Student: The target is a Lactobacillus bacteriocin immunity protein, or possibly one domain of it: MFFNKKENEAEEAFKKQLETVANDPAVKANAALSNLIEAAVKKVEKSESIRSIASNLDTQLRSNFAENELPKAVISLQLDLARYSAVGANGVVLK

The starting nanobody is: QVQLQESGGGLVQAGGSLRLSCAASGNTRRIGIMGWYRQAPGKEREFVAAITRGGITDYADSVKGRFTISRDNAKNTVYLQMNSLKPEDTAVYYCASGSGLYWGQGTQVTVSS

Where do they meet?

Tutor: On a mostly helical surface, where target Ile75, Leu79, Ala82 and Ala86 lie among polar residues such as Ser55, Arg62, Glu67 and Arg83. All three binder CDR loops and part of the framework take part. The structures and every effect on binding come from predictions, not laboratory tests. Numbering is sequential along each chain.

Student: What happens with G32A in CDR1 plus I51V and D58P in CDR2?

Tutor: Predicted affinity decreases sharply, and no reliable pose emerges. Binder Gly32 and Ile51 only graze the target, whereas binder Asp58 forms salt bridges with target Arg83 and Lys95. Proline cannot make those, though any of the mutations could be responsible.

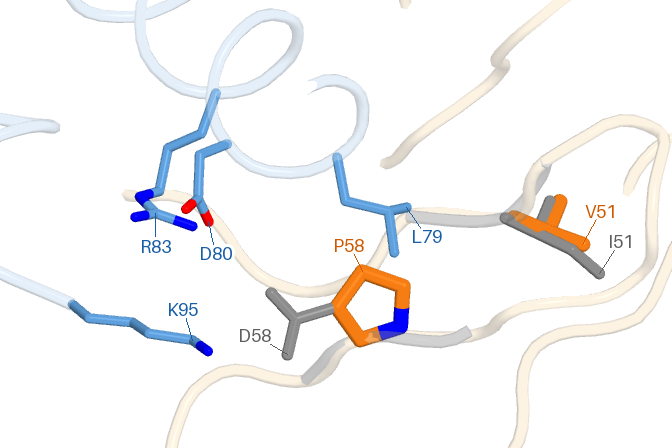
D58P and I51V overlaid on the earlier pose near target Leu79, Asp80, Arg83 and Lys95, with old side chains gray, new ones orange and target residues blue. Dashes in these pictures mark polar contacts in a single prediction; the description keeps to bonds found in a majority of the models.

Student: And I56V, in CDR2?

Tutor: This variant outperforms the start in silico and becomes the best design so far. Isoleucine rests against target Ile75, while valine reaches Leu79 too, perhaps settling more easily onto this hydrophobic patch.

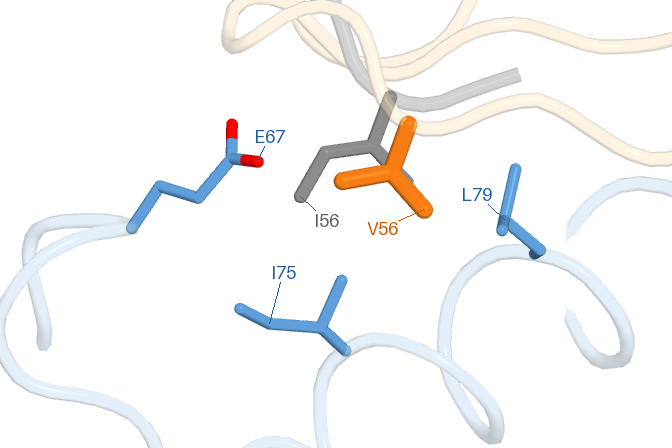
I56V beside target Glu67, Ile75 and Leu79.

Student: What about S99N, in CDR3?

Tutor: Predicted affinity decreases greatly. Asparagine keeps serine's backbone hydrogen bond to target Ser55, adds one to Thr59 and touches target Asp58. However, binder Tyr37 loses target Val87, and binder Asp58 loses target Lys95. The larger side chain may gain locally at a cost elsewhere.

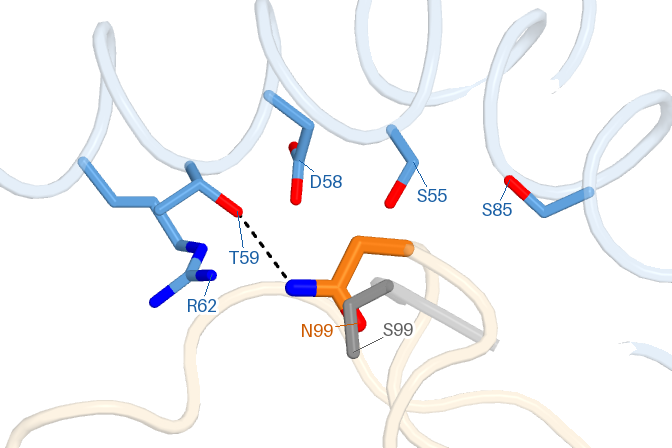
S99N with target Ser55, Asp58, Thr59, Arg62 and Ser85.

Student: How does D58A fare alone?

Tutor: It underperforms badly in silico, with no dependable pose. Binder Asp58 lies against target Leu79 and pairs with Arg83 and Lys95. Losing those interactions apparently outweighs any relief of repulsion from nearby target Asp80.

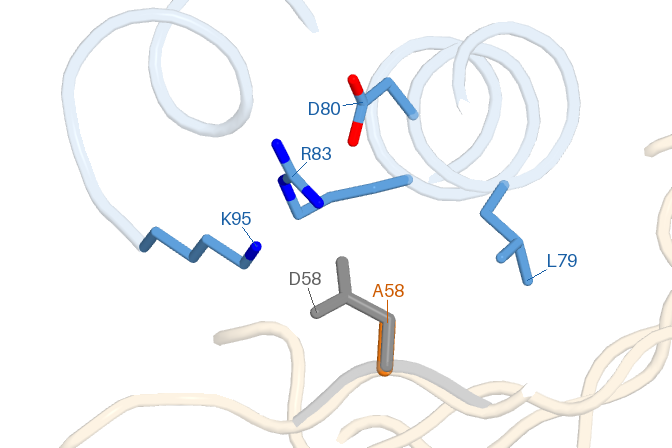
D58A overlaid on the earlier pose near target Leu79, Asp80, Arg83 and Lys95.

Student: What does I31L do in CDR1?

Tutor: Predicted affinity increases, so Leu31 joins Val56 in the best design so far. Neither side chain touches the target consistently, so contacts don't explain the gain.

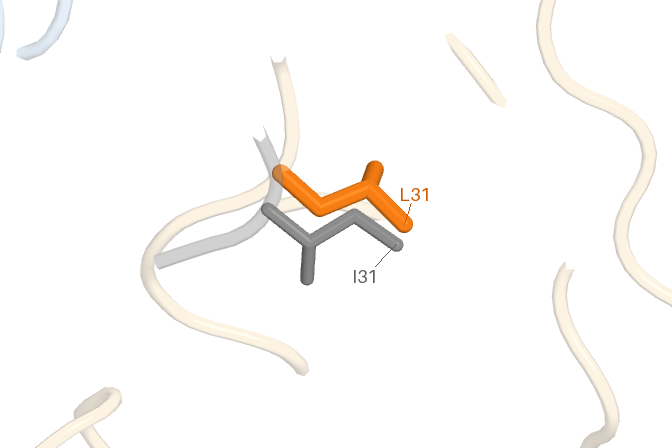
I31L, with no target residue close enough to draw.

Student: Suppose we combine I33F, T57N and G98L, one in each CDR?

Tutor: The variant underperforms heavily in silico and has no trustworthy pose. Binder Ile33 sits against target Gln78 and Leu79, Thr57 skims Leu79, and the Gly98 backbone bonds to target Ser85. Phenylalanine or leucine may crowd the interface, but their effects can't be separated.

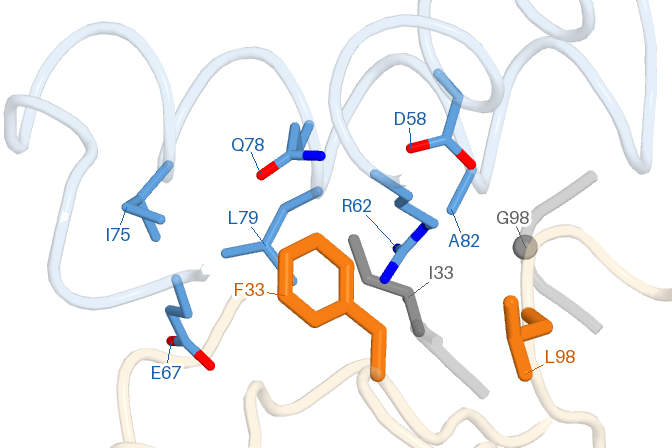
I33F and G98L among target residues including Gln78, Leu79 and Ala82.

Student: And G100T, in CDR3?

Tutor: Predicted affinity decreases. Glycine brushes target Ser85, while threonine makes no lasting contact. Binder Ser99 gains packing against target Ser55, but Gly98 loses its bond to target Ser85, suggesting that glycine's flexibility helps position the loop.

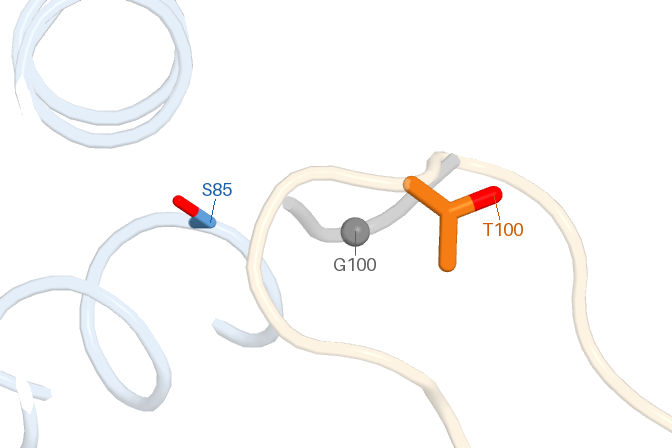
G100T near target Ser85.

Student: What about R29S, in CDR1?

Tutor: It underperforms the best design so far in silico. Neither residue keeps a contact with the target, leaving the cause unclear.

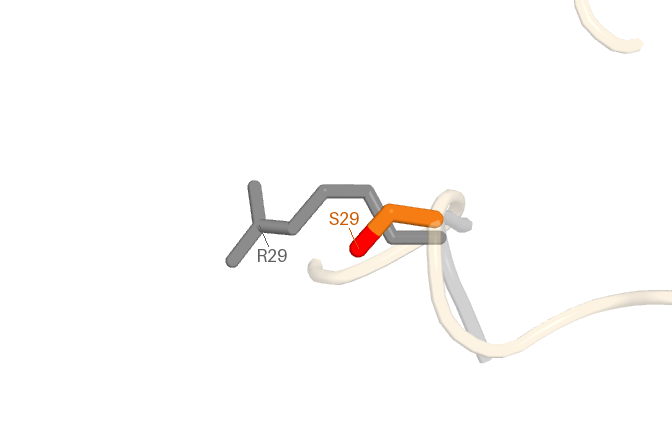
R29S, with no target residue within drawing range.

Student: And next door, R30S?

Tutor: There is a large decrease in predicted affinity. Binder Arg30 by now only grazes target Arg62, while serine makes a backbone hydrogen bond to it, so the contacts don't account for the loss.

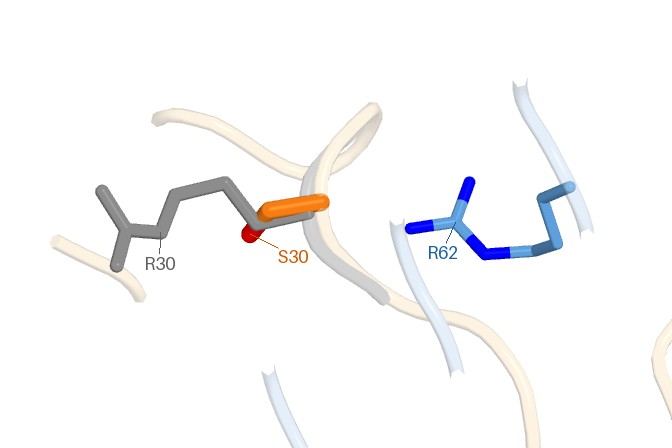
R30S near target Arg62, with the old binder overlaid on the new pose.

Student: What if it is R30I instead?

Tutor: That also underperforms by a wide margin in silico. Isoleucine skims target Thr59 rather than Arg62, and the pose moves. Binder Tyr37 and Phe47 gain packing, but binder Glu44 loses its hydrogen bond to target Asn90, and binder Arg53 and Gly54 lose theirs to target Glu67. Arginine may support CDR1 indirectly.

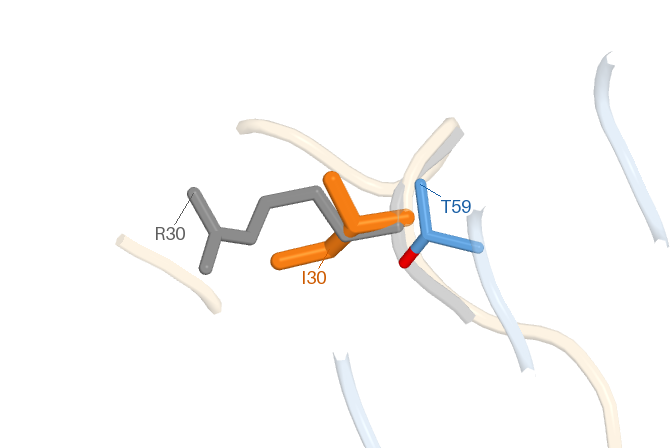
R30I near target Thr59, with the old binder overlaid on the new pose.

Student: How about I33V, V56Y and L101N, across the three CDRs?

Tutor: Predicted affinity increases, and all three enter the best design so far. Binder Val33 keeps target Gln78 and trades Leu79 for Ala82. Tyr56, like the valine it replaces, contacts target Ile75, and Asn101 grazes target Ser55 as leucine does. Valine and the aromatic ring plausibly suit their nonpolar neighbours, but no single mutation can take the credit.

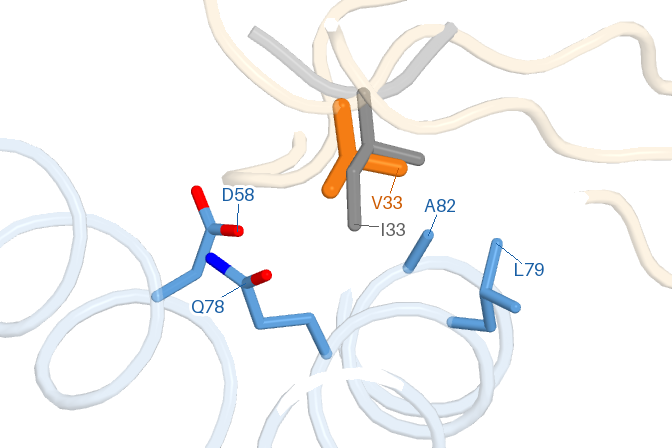
I33V with target Asp58, Gln78, Leu79 and Ala82.

Student: What follows from R53Q in CDR2 with G98V and S99K in CDR3?

Tutor: Predicted affinity decreases steeply. The pose shifts, and the backbone bonds from these binder positions to target Glu67, Ser85, Ser55 and Asp58 disappear. Val98 meets target Ala82 and Lys99 meets Thr59, but the lysine also approaches target Arg62. Repulsion between those positive charges may contribute.

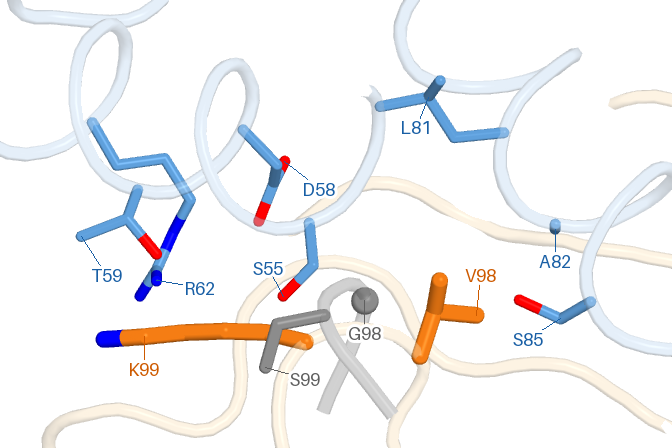
S99K and G98V among target residues including Thr59, Arg62, Ala82 and Ser85.

Student: And S99G alone?

Tutor: It underperforms severely in silico. Binder Ser99 makes backbone bonds to target Ser55 and Asp58, whereas glycine only brushes them and Ser85. Serine may hold the loop in place without asparagine's bulk.

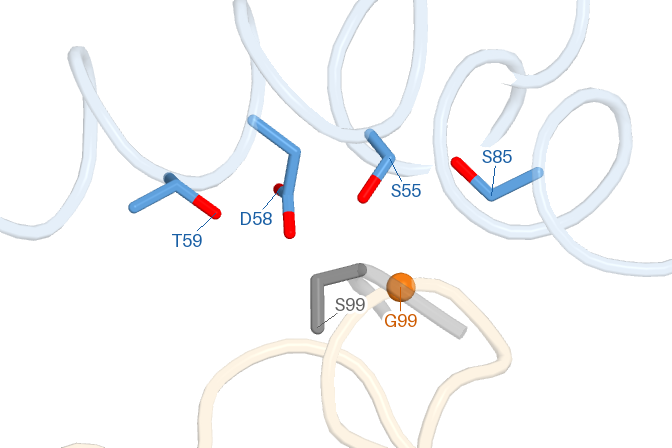
S99G beside target Ser55, Asp58, Thr59 and Ser85.

Student: What does T52E do in CDR2?

Tutor: Predicted affinity decreases substantially. Threonine hydrogen-bonds to target Glu67 and touches Leu79. Glutamate packs against Ile75 and Leu79 but puts a negative charge beside Glu67, which probably repels it. Binder Arg53 also loses its bond to Glu67, and Tyr37 its bond to target Ala82.

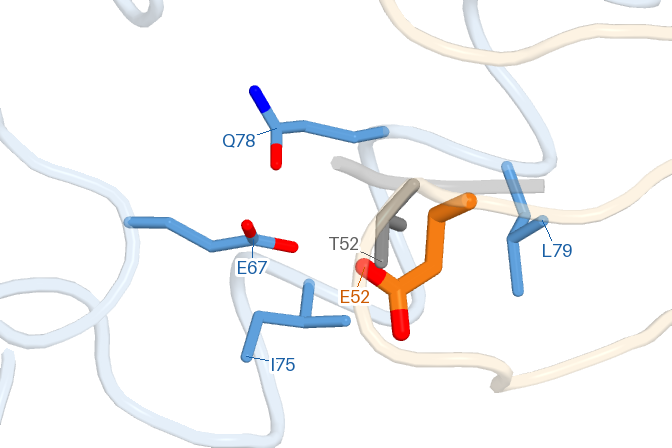
T52E with target Glu67, Ile75, Gln78 and Leu79.

Student: What about I51T and D58N in CDR2, with S99T in CDR3?

Tutor: This variant underperforms markedly in silico. Binder position 51 still skims target Leu79. Asn58 hydrogen-bonds to target Asp80 and Arg83 but cannot form a salt bridge, and Thr99 swaps serine's backbone bonds for packing against target Ala54 and Ser55. Either exchange could be costly, and contacts also rearrange elsewhere.

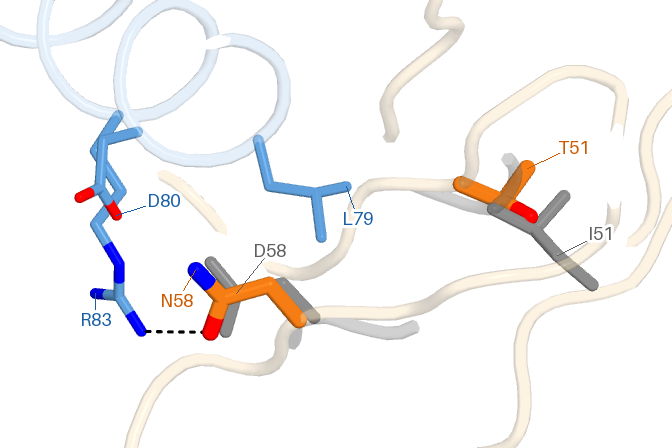
D58N and I51T near target Leu79, Asp80 and Arg83.

Student: And T52W and G54E in CDR2, with G100E in CDR3?

Tutor: Predicted affinity decreases drastically, and the pose is uncertain. Binder Thr52 and the Gly54 backbone both bond to target Glu67, while Gly100 grazes target Ser85. Added bulk and negative charge near Glu67 are plausible, untangled by no single-mutation variant here.

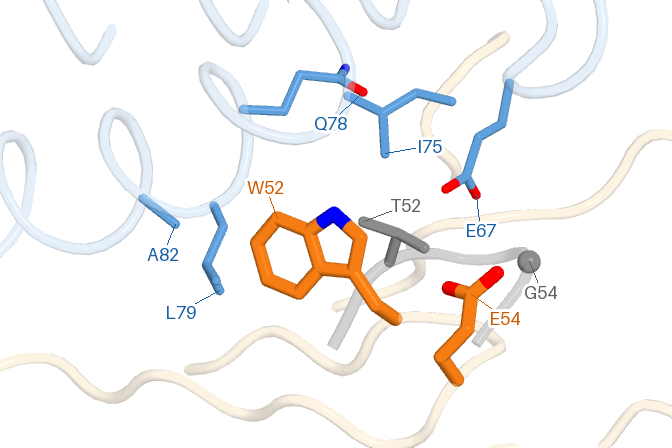
T52W and G54E among target residues including Glu67, Ile75 and Leu79.

Student: How do A50L and Y56H in CDR2 fare with N101Y in CDR3?

Tutor: Together they underperform strongly in silico, giving no credible pose. Binder Ala50 skims target Leu79, Tyr56 rests on Ile75, and Asn101 brushes Ser55. Larger residues at 50 and 101 may not fit, or the more polar histidine may suit Ile75 poorly.

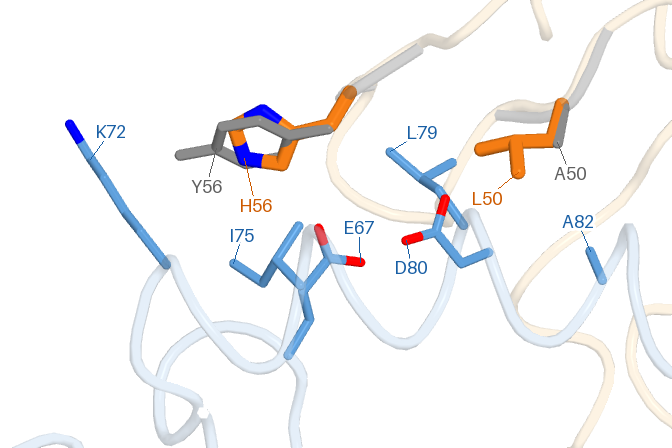
Y56H and A50L overlaid on the earlier pose near target residues including Ile75 and Leu79.

Student: Which design is best overall?

Tutor: The one carrying I31L, I33V, I56Y and L101N. It far outperforms the start in silico, with a confidently predicted interface: QVQLQESGGGLVQAGGSLRLSCAASGNTRRLGVMGWYRQAPGKEREFVAAITRGGYTDYADSVKGRFTISRDNAKNTVYLQMNSLKPEDTAVYYCASGSGNYWGQGTQVTVSS

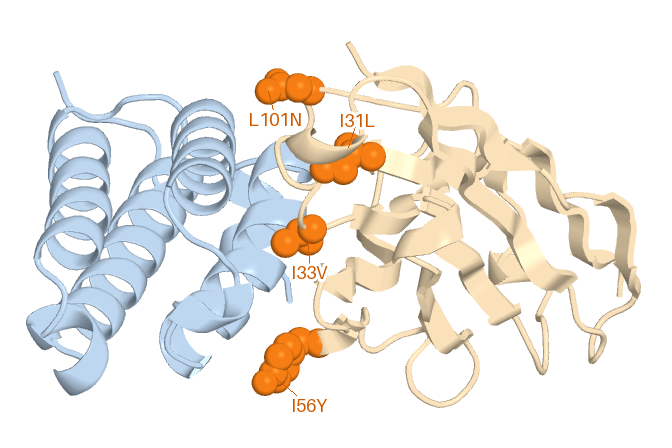
The final complex, with the target pale blue, the binder pale orange and side chains that differ from the start as orange spheres.

Student: So what does this target want from a binder?

Tutor: The predictions favor modest nonpolar packing surrounded by well-placed polar contacts. Binder Val33 fits against target Gln78 and Ala82, and valine or tyrosine at 56 covers target Ile75. Binder Asp58 supplies a negative charge for target Arg83, while the Thr52 hydroxyl and the backbone of 53 and 54 serve target Glu67. In CDR3, small Gly98 and Ser99 bond through their backbones to target Ser85, Ser55 and Asp58. Framework Tyr37, Glu44, Phe47 and Trp103, never varied, engage target Ala82, Arg83, Ala86 and Asn90.

The predictions also favor binder Arg29, Arg30, Leu31 and Gly100, despite their sparse contacts. They argue against removing the charge at binder position 58, placing an acid beside target Glu67, and either enlarging or shrinking binder Ser99.